An arginine on one strand of the copper chaperone PCu(A)C, from Pseudomonadota, sits at the heart of this site, among aromatic side chains and loops bearing more arginines and exposed isoleucines. Our binder is a 125-residue nanobody. All structures and binding effects here are computed predictions, and nothing has been measured.

Target: MRFSATTALALALLTAAPPVLAGGEDVVARDAWSRASIGTSRPGAAYMTLQNNGGEPVVVTGLRTDLAMMPMIHATATDEHGVSRMTHMEELEIPAGEAVALAPGGLHLMLMDLQRPMVEGEIFSLTVDFSDGEKISVEVPILGIAARVPAD

Starting nanobody: QVQLVESGGGVVQPGRSLRLSCAASGSTSGIDVMGWYRQAPGKQRELVASIEVRDGSTNYADSVKGRFTISRDNSKNTMYLQMNSLKPEDTAVYYCYAVVYLDDADDPDNYELYWGQGTQVTVSS

This is the structural model for those sequences.
Amino acid sequence: MRFSATTALALALLTAAPPVLAGGEDVVARDAWSRASIGTSRPGAAYMTLQNNGGEPVVVTGLRTDLAMMPMIHATATDEHGVSRMTHMEELEIPAGEAVALAPGGLHLMLMDLQRPMVEGEIFSLTVDFSDGEKISVEVPILGIAARVPAD
Amino acid sequence: QVQLVESGGGVVQPGRSLRLSCAASGSTSGIDVMGWYRQAPGKQRELVASIEVRDGSTNYADSVKGRFTISRDNSKNTMYLQMNSLKPEDTAVYYCYAVVYLDDADDPDNYELYWGQGTQVTVSS
């Protein structure tokens, strides 16, 4: 008489364990913030750090939000005469294992053609698209009109 | 440099009106936006209304739409806030502000912001 107590121990086999994810799924947004808008004719601005925890570079290829028709990344560049200029970046590469900061005085997430005022104390949602077809959603708090840093 | 001086605050009963004034002096020809913020005790400050100097475009907080009107008298460098149908929740210190853009390149960080000293509005019965 035999009962094998077959511990069909769930071989929670990770046989289809996803490979180490490369691309947008390895990107984390942190320290997101924005400033209340000034008037209705100038772009809004948002800032964050995009951390690539993956083993391969990723490229930001698009931005979307209900708040603005034309969200873009602009870079502040200083020429050889000390003059600062804003230039549009169609793509932003985040090297493997590195972070890219969008911060005042450097890279800006510009919210062109605002559809409504940015109101202190509210939060808006931003989608970041990557070249591999992945995307992340970022919740961005709106701080006061004079803010220069993330909220305390 | 821009100096802003508010006036017209006071104590009124609910349903009444007040008119705030903000007189600008100094380098006023460069002002691009003027407006009002308010701060009630224990609350964050909030935008009430703003006006673009160039084209007269206005913005209002939802809580004041239809009751408050912002306007400007260019000849006197004075901005006004007409506050009708006042409610107890309109009780706050009202601050005039002005913005001077430092470039035409739409750099979102390249502006100067000036504040008035504030004027108290109290709506109580």
């Amino acid at each position: 008489m035999r009962f094998s107590a077959t511990t069909a121990l769930a071989l929670a086999l990770l046989t289809a364990a996803p490979p180490v994810l490369a691309g947008g799924e390895d990107v984390v947004a942190r320290d997101a913030w924005s400033r209340a808008s000034i008037g209705t004719s100038r772009p809004g601005a948002a800032y964050m750090t995009l951390q690539n925890n993956g083993g391969e570079p990723v490229v930001v290829t698009g931005l979307r939000t209900d708040l603005a028709m034309m969200p873009m990344i602009h870079a502040t560049a200083t020429d050889e005469h000390g003059v600062s200029r804003m230039t549009h970046m169609e793509e932003l590469e985040i090297p493997a294992g590195e972070a890219v900061a969008l911060a005042p005085g450097g890279l800006h997430l510009m919210l062109m053609d605002l559809q409504r005022p940015m109101v202190e104390g509210e939060i808006f949602s931003l989608t970041v698209d990557f070249s591999d077809g992945e995307k992340i959603s970022v919740e961005v708090p709106i701080l006061g009109i004079a803010a220069r840093v993330p909220a305390d | 440099q821009v100096q802003l001086v508010e006036s017209g605050g006071g104590v009124v009963q609910p349903g009444r009106s007040l008119r705030l004034s903000c007189a600008a002096s100094g380098s006023t020809s460069g002002i691009d936006v003027m407006g009002w913020y308010r701060q009630a005790p224990g609350k964050q400050r909030e935008l009430v209304a703003s006006i673009e100097v160039r084209d007269g475009s206005t913005n209002y907080a939802d809580s004041v739409k239809g009751r408050f009107t912002i306007s400007r008298d260019n000849s006197k460098n004075t901005m006004y806030l007409q506050m009708n149908s006042l409610k107890p929740e309109d009780t706050a210190v009202y601050y005039c502000y002005a913005v001077v853009y430092l470039d035409d390149a739409d750099d979102p960080d390249n502006y100067e912001l000036y504040w008035g000293q504030g004027t108290q509005v109290t709506v109580s019965s």

Numbering runs sequentially along each chain, with no antibody scheme. The central arginine is the target's Arg35, approached by the nanobody's CDR3 loop. Each mutant is compared with the parent, the best design so far, and mutations always refer to the nanobody.

Mutant Y111P, set against the target, gives a large predicted loss in affinity. In the parent, Tyr111 of CDR3 hydrogen-bonds to the target's Arg35 and Ile145 backbone and rests against its Ile38. With proline, no reliable complex emerges, perhaps because its ring constrains the loop backbone. The starting design remains the parent.

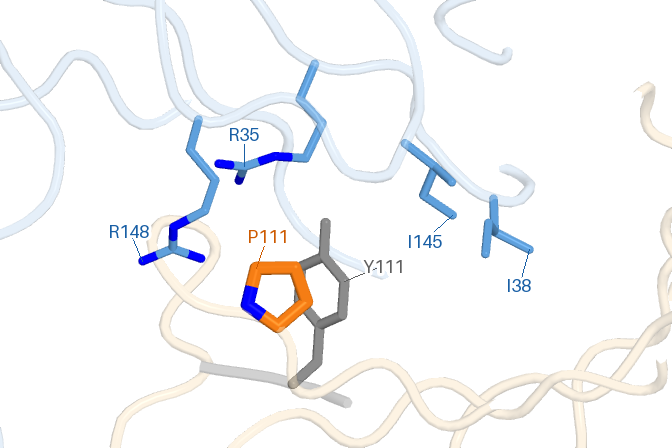
Y111P near the target's Arg35, Ile38 and Ile145, with the old side chain gray, the new one orange and target residues blue. These views use one predicted model apiece and draw its polar contacts as dashes; the description keeps to bonds found in a majority of the models.

Y97N+D103E+L113V leads to a steep fall in predicted affinity. The parent's Tyr97 and Leu113 cover the target's Ile145, while its Asp103 forms a salt bridge with the target's Arg42. The mutant cannot be placed with confidence. Shrinking two side chains around a hydrophobic residue is a plausible cause, but the three mutations cannot be separated.

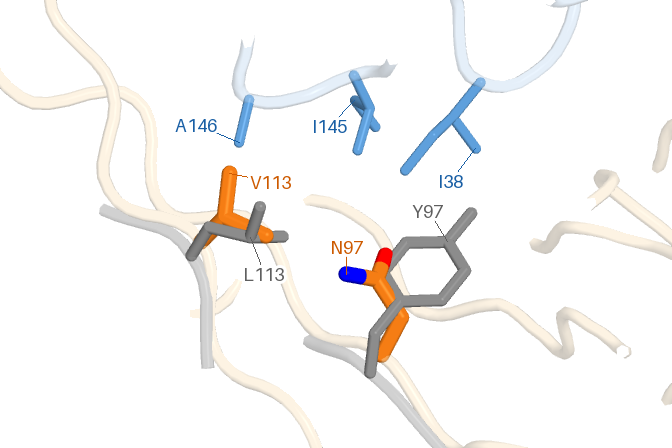
L113V and Y97N near the target's Ile38, Ile145 and Ala146.

For modelled binding, E52S+Y101G+D106Y is very harmful. It replaces CDR2's Glu52, which hydrogen-bonds to the target's Ser41, along with Tyr101, lying on the target's Ile38 and Arg42, and Asp106, on the target's Pro43. No dependable pose results. Stripping a ring and two acids from around an arginine-bearing loop may be the reason.

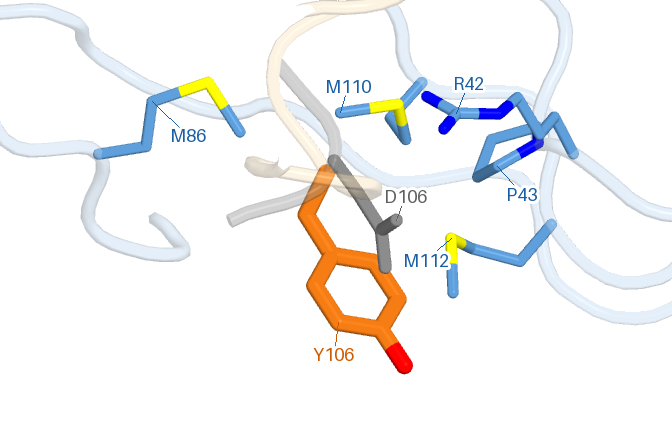
D106Y near the target's Arg42, Pro43 and Met86.

With S50D+A105F+Y111I, predicted binding improves. Ser50 and Ala105 have no steady partners in the parent; now Asp50 grazes the target's Ile38 and Phe105 lies against the target's Met86, a good match of ring and hydrophobic side chain. Ile111 gives up the tyrosine's hydrogen bonds and only brushes the target's Arg148, so those bonds appear dispensable here. The nanobody's Glu52 also gains a salt bridge to the target's Arg42, although the nanobody's Arg54 brings a like charge close. No single mutation can take the credit, and all three enter the new parent.

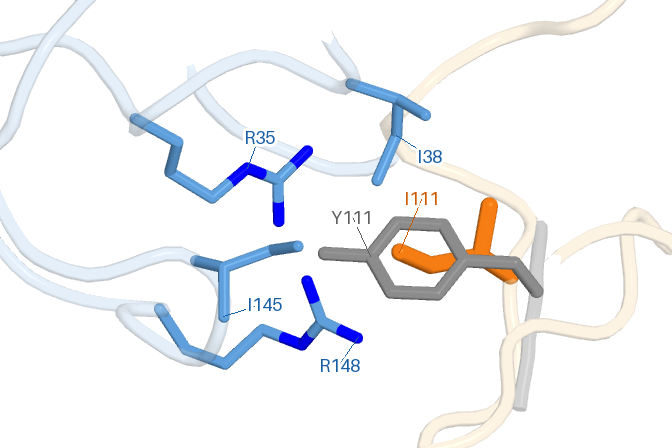
Y111I near the target's Arg35, Ile38, Ile145 and Arg148.

My read on D109Y is a predicted gain in affinity. Asp109 in CDR3 makes a salt bridge with the target's Arg35 and hydrogen bonds to its Tyr47 and His108. Tyrosine trades these for broad contact with the target's Trp33, Arg35, Tyr47, Pro104 and Arg148, plus a backbone hydrogen bond to Arg35. The nanobody's Phe105 also reaches the target's Ser84 and Arg85. Arginines offer flat faces as well as charge, so a ring plausibly suits this patch better than an acid that must shed its water. This mutant becomes the parent.

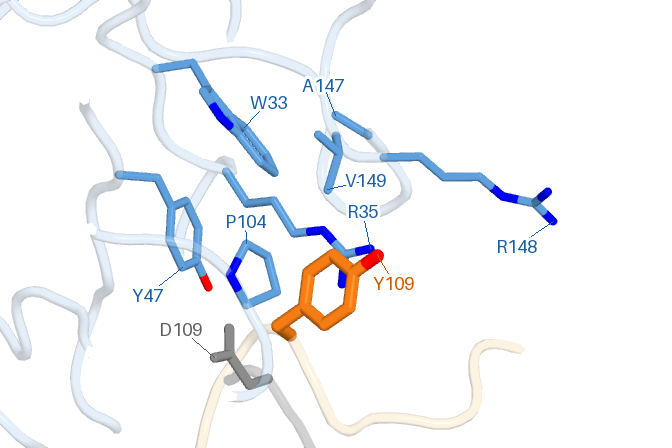
D109Y among the target's Trp33, Arg35, Tyr47, Pro104 and Arg148.

Mutant Y101A+F105D+Y109D shows a large loss in computed affinity. Three rings go at once, and the pose shifts. Ala101 keeps the target's Arg42 but loses its Ile38, and Asp105 only skims its Ser84 and Met86. Asp109 recovers the salt bridge to the target's Arg35, which apparently cannot make up for the lost packing.

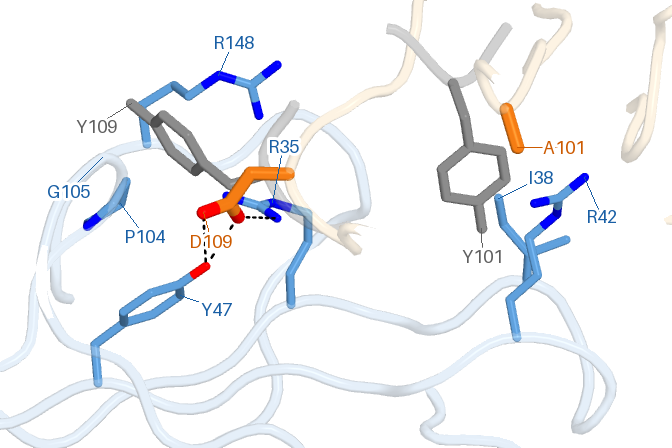
Y109D and Y101A near the target's Arg35, Ile38, Arg42 and Tyr47.

D106S brings a sharp drop in predicted affinity. In this parent, Asp106 lies against the target's Arg42 and Pro43 and forms a salt bridge with that arginine. Serine touches the target's Met86 instead, the pose moves, and the nanobody's Glu52 loses its own bridge to Arg42. The acid at 106 probably helps hold this arrangement together.

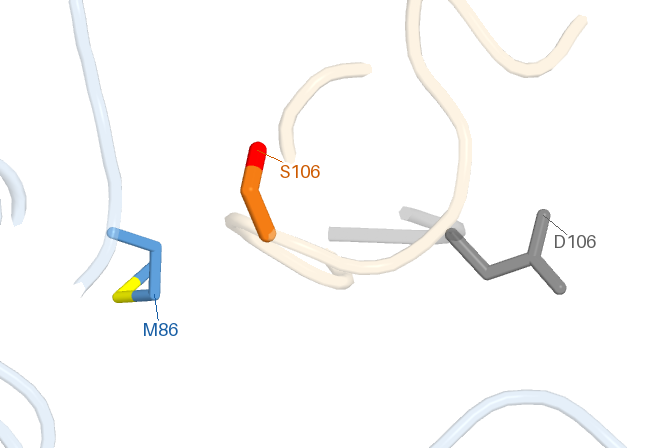
D106S beside the target's Met86, with the old binder laid onto the new pose.

For expected binding, Y97W+D106N+Y109P is severely damaging. It enlarges the ring on the target's Ile145, neutralizes the acid at its Arg42 and removes the ring at its Arg35. No trustworthy complex is found, and any of these could be responsible.

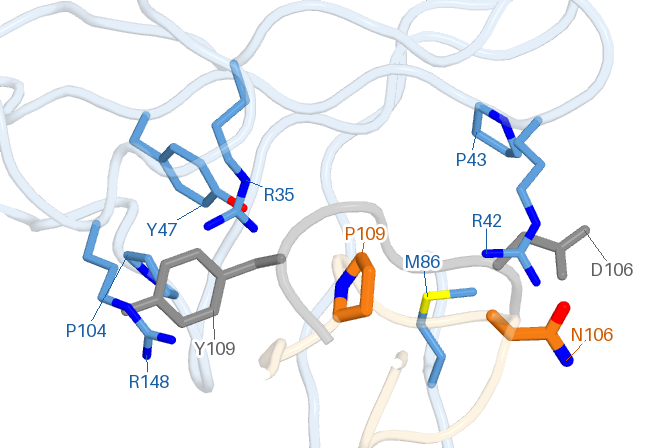
Y109P and D106N near the target's Arg35, Arg42, Pro43 and Tyr47.

With D106I, modelled binding suffers badly. Isoleucine leaves the target's Arg42 for its Ser84, Arg85 and Met86, while the nanobody's Phe105 loses the first two of those. The pose shifts, and the nanobody's Glu52 again loses its salt bridge. Since polar serine and hydrophobic isoleucine fare alike, the missing charge is the likely cause.

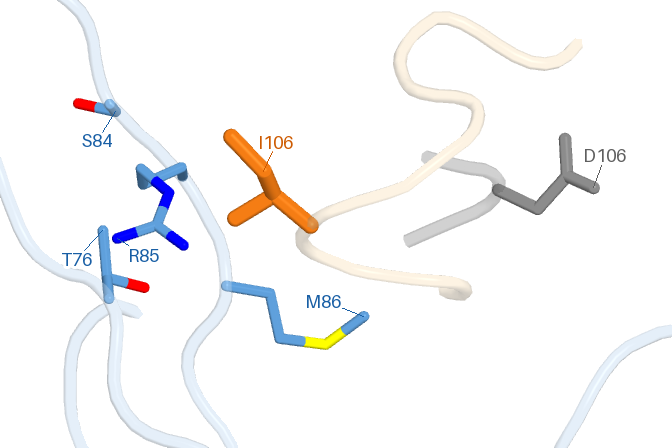
D106I near the target's Ser84, Arg85 and Met86, with the old binder laid onto the new pose.

I read P108M+I111S+L113F as a large predicted loss. The parent's Pro108 fits against the target's Gly44, Ala45 and Met110, with a backbone hydrogen bond to its Arg35. Ile111 makes only light contact, and Leu113 covers the target's Ile145 and Ala146. The mutant's placement is uncertain; losing a compact, rigid proline may contribute.

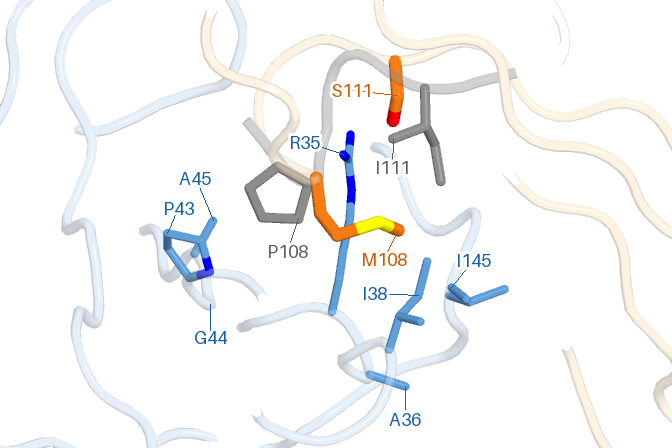
P108M and I111S near the target's Arg35, Gly44, Ala45 and Ile145.

Mutant F105D has much lower predicted affinity. Phenylalanine spans the target's Ser84, Arg85 and Met86, whereas aspartate scarcely reaches the serine and methionine. The nanobody's Glu52 also loses its salt bridge, and its Tyr109 leaves the target's Trp33. This single mutation suggests that the ring supports contacts well beyond its own.

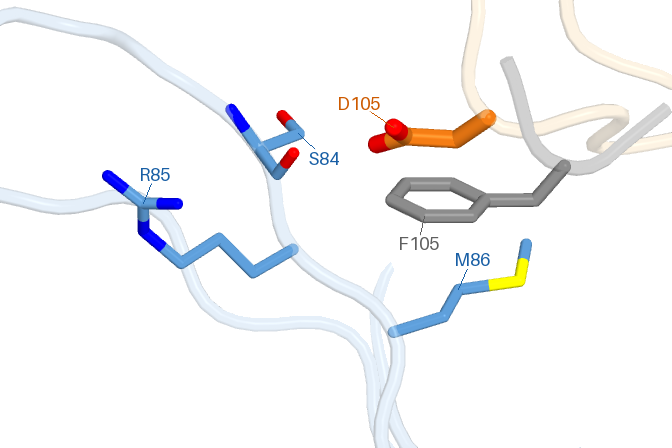
F105D beside the target's Ser84, Arg85 and Met86.

D50R+Y97N+D106R produces a heavy loss in computed affinity and no credible pose. Asp50 only brushes the target's Ile38 and Gly39, but Tyr97 covers its Ile145 and Asp106 pairs with its Arg42. Turning two acids into arginines near that positive loop probably adds repulsion to the lost contacts.

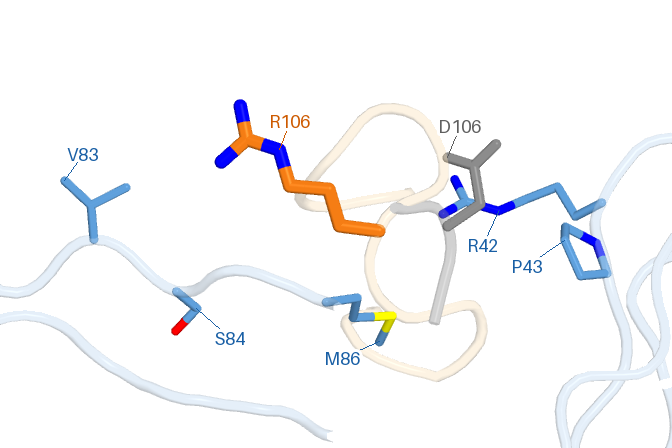
D106R near the target's Arg42, Pro43 and Met86.

For predicted binding, F105D+Y109D+L113N is strongly detrimental. Small polar side chains replace the hydrophobic cover on the target's Met86, Trp33 and Ile145, and the complex cannot be modelled reliably. Aspartate has already fared worse than the ring at both 105 and 109, so we learn little about Asn113.

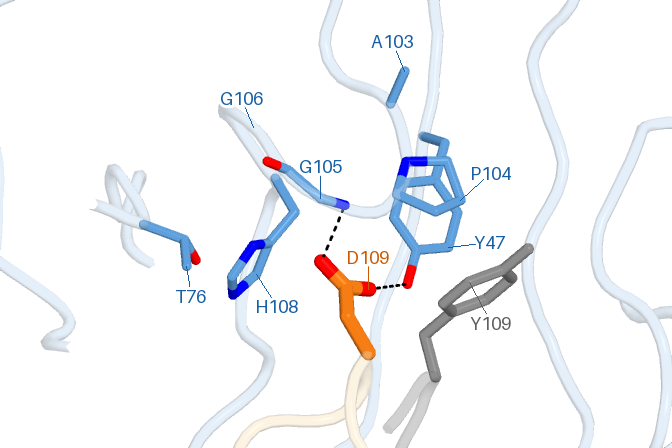
Y109D near the target's Tyr47, Pro104 and His108.

With P108Y+Y109Q+L113I, expected binding weakens greatly. The mutations replace both residues whose backbones bond to the target's Arg35 and reshape the side chain on its Ile145. No convincing pose emerges. Tyrosine may be too bulky for proline's niche, and glutamine lacks a ring, but neither is tested alone.

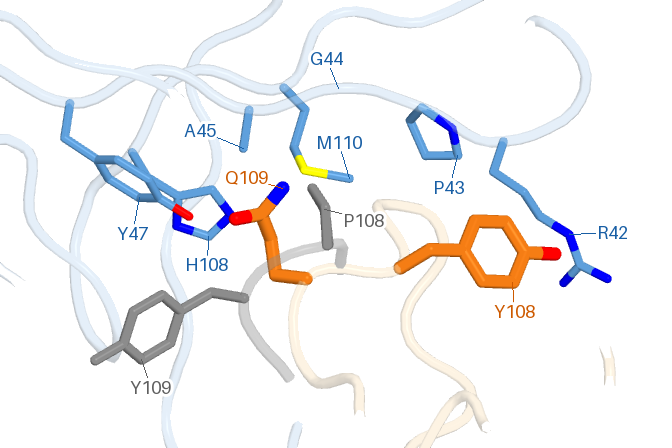
Y109Q and P108Y near the target's Gly44, Ala45, Tyr47 and Met110, with the mutant laid onto the earlier design's pose.

My reading of D107N is a large loss in predicted affinity. The parent's Asp107 simply rests against the target's Met86, yet the nearly same-shaped asparagine leaves the pose unresolved. The contacts do not explain this, though the charge may matter near so many target arginines.

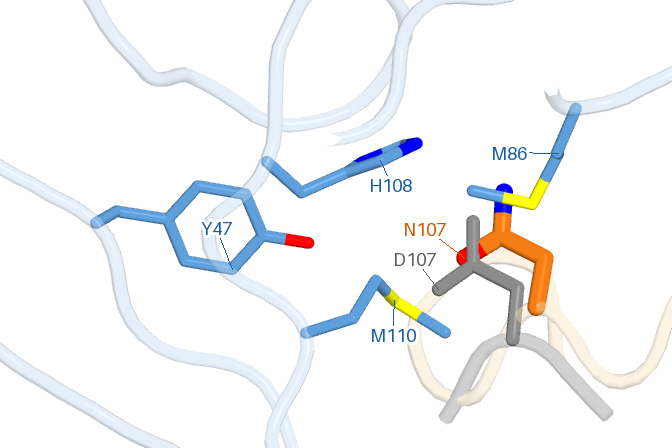
D107N near the target's Met86, His108 and Met110.

Mutant F105W gives a major loss in modelled affinity. Tryptophan gives up phenylalanine's seat on the target's Ser84, Arg85 and Met86, making only glancing contact with its Arg42, Met86 and Met110. The nanobody's Glu52 loses its salt bridge too. Being aromatic is apparently not enough, and the larger ring may not fit.

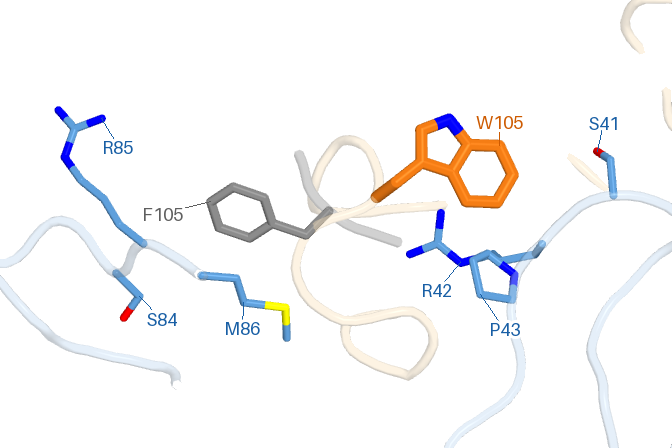
F105W near the target's Arg42, Ser84, Arg85 and Met86.

D50E+Y101F+Y109F leads to far lower predicted affinity. Glu50 gains a hydrogen bond to the backbone of the target's Gly39, and Phe101 keeps the tyrosine's contacts. But the pose shifts: Phe109 leaves the target's Trp33 and Tyr47 for its Pro43, Gly44, Ala45 and Met110, and the nanobody's Asp106 loses its salt bridge. The hydroxyl of Tyr109 may help position the ring, though the other two mutations could also be responsible.

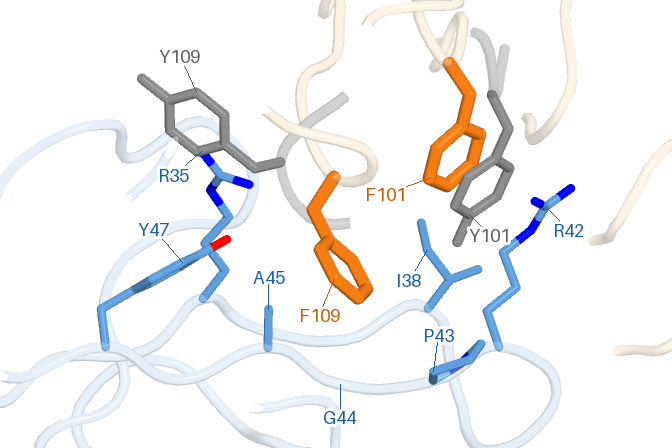
Y109F and Y101F near the target's Arg35, Ile38, Arg42 and Tyr47.

The best design overall is therefore S50D+A105F+D109Y+Y111I, predicted to bind far better than the start, with a confidently modelled interface.

Final nanobody: QVQLVESGGGVVQPGRSLRLSCAASGSTSGIDVMGWYRQAPGKQRELVADIEVRDGSTNYADSVKGRFTISRDNSKNTMYLQMNSLKPEDTAVYYCYAVVYLDDFDDPYNIELYWGQGTQVTVSS

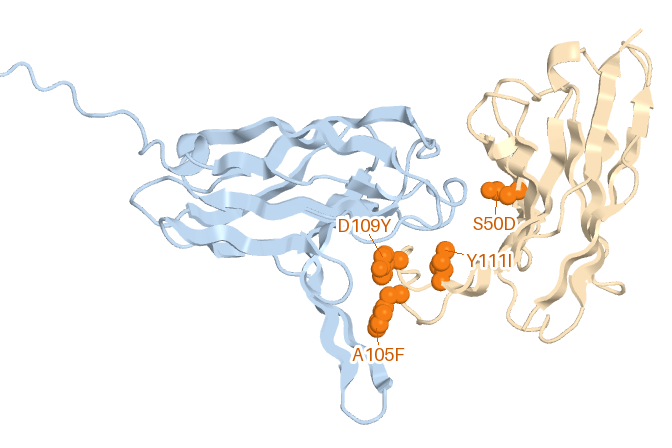
The whole final complex, target pale blue and binder pale orange, with side chains that differ from the start as orange spheres.

The predictions favor a CDR3 that combines well-fitted rings with well-placed acids. Single mutations give the clearest support for four nanobody positions: tyrosine at 109 against the target's Trp33, Arg35 and Tyr47; phenylalanine at 105 across its Ser84 to Met86; aspartate at 106 for its Arg42; and aspartate at 107, for less clear reasons.

With weaker evidence, they favor keeping the nanobody's compact Pro108, its Glu52 beside the target's Arg42, its Tyr101 on the target's Ile38, and its Tyr97 and Leu113 over the target's Ile145. They argue against neutralizing 106 or 107, putting aspartate or tryptophan at 105, and placing proline at 111. An arginine on this target does not always call for an acid: Arg42 appears to want one, while Arg35 is better served by a ring.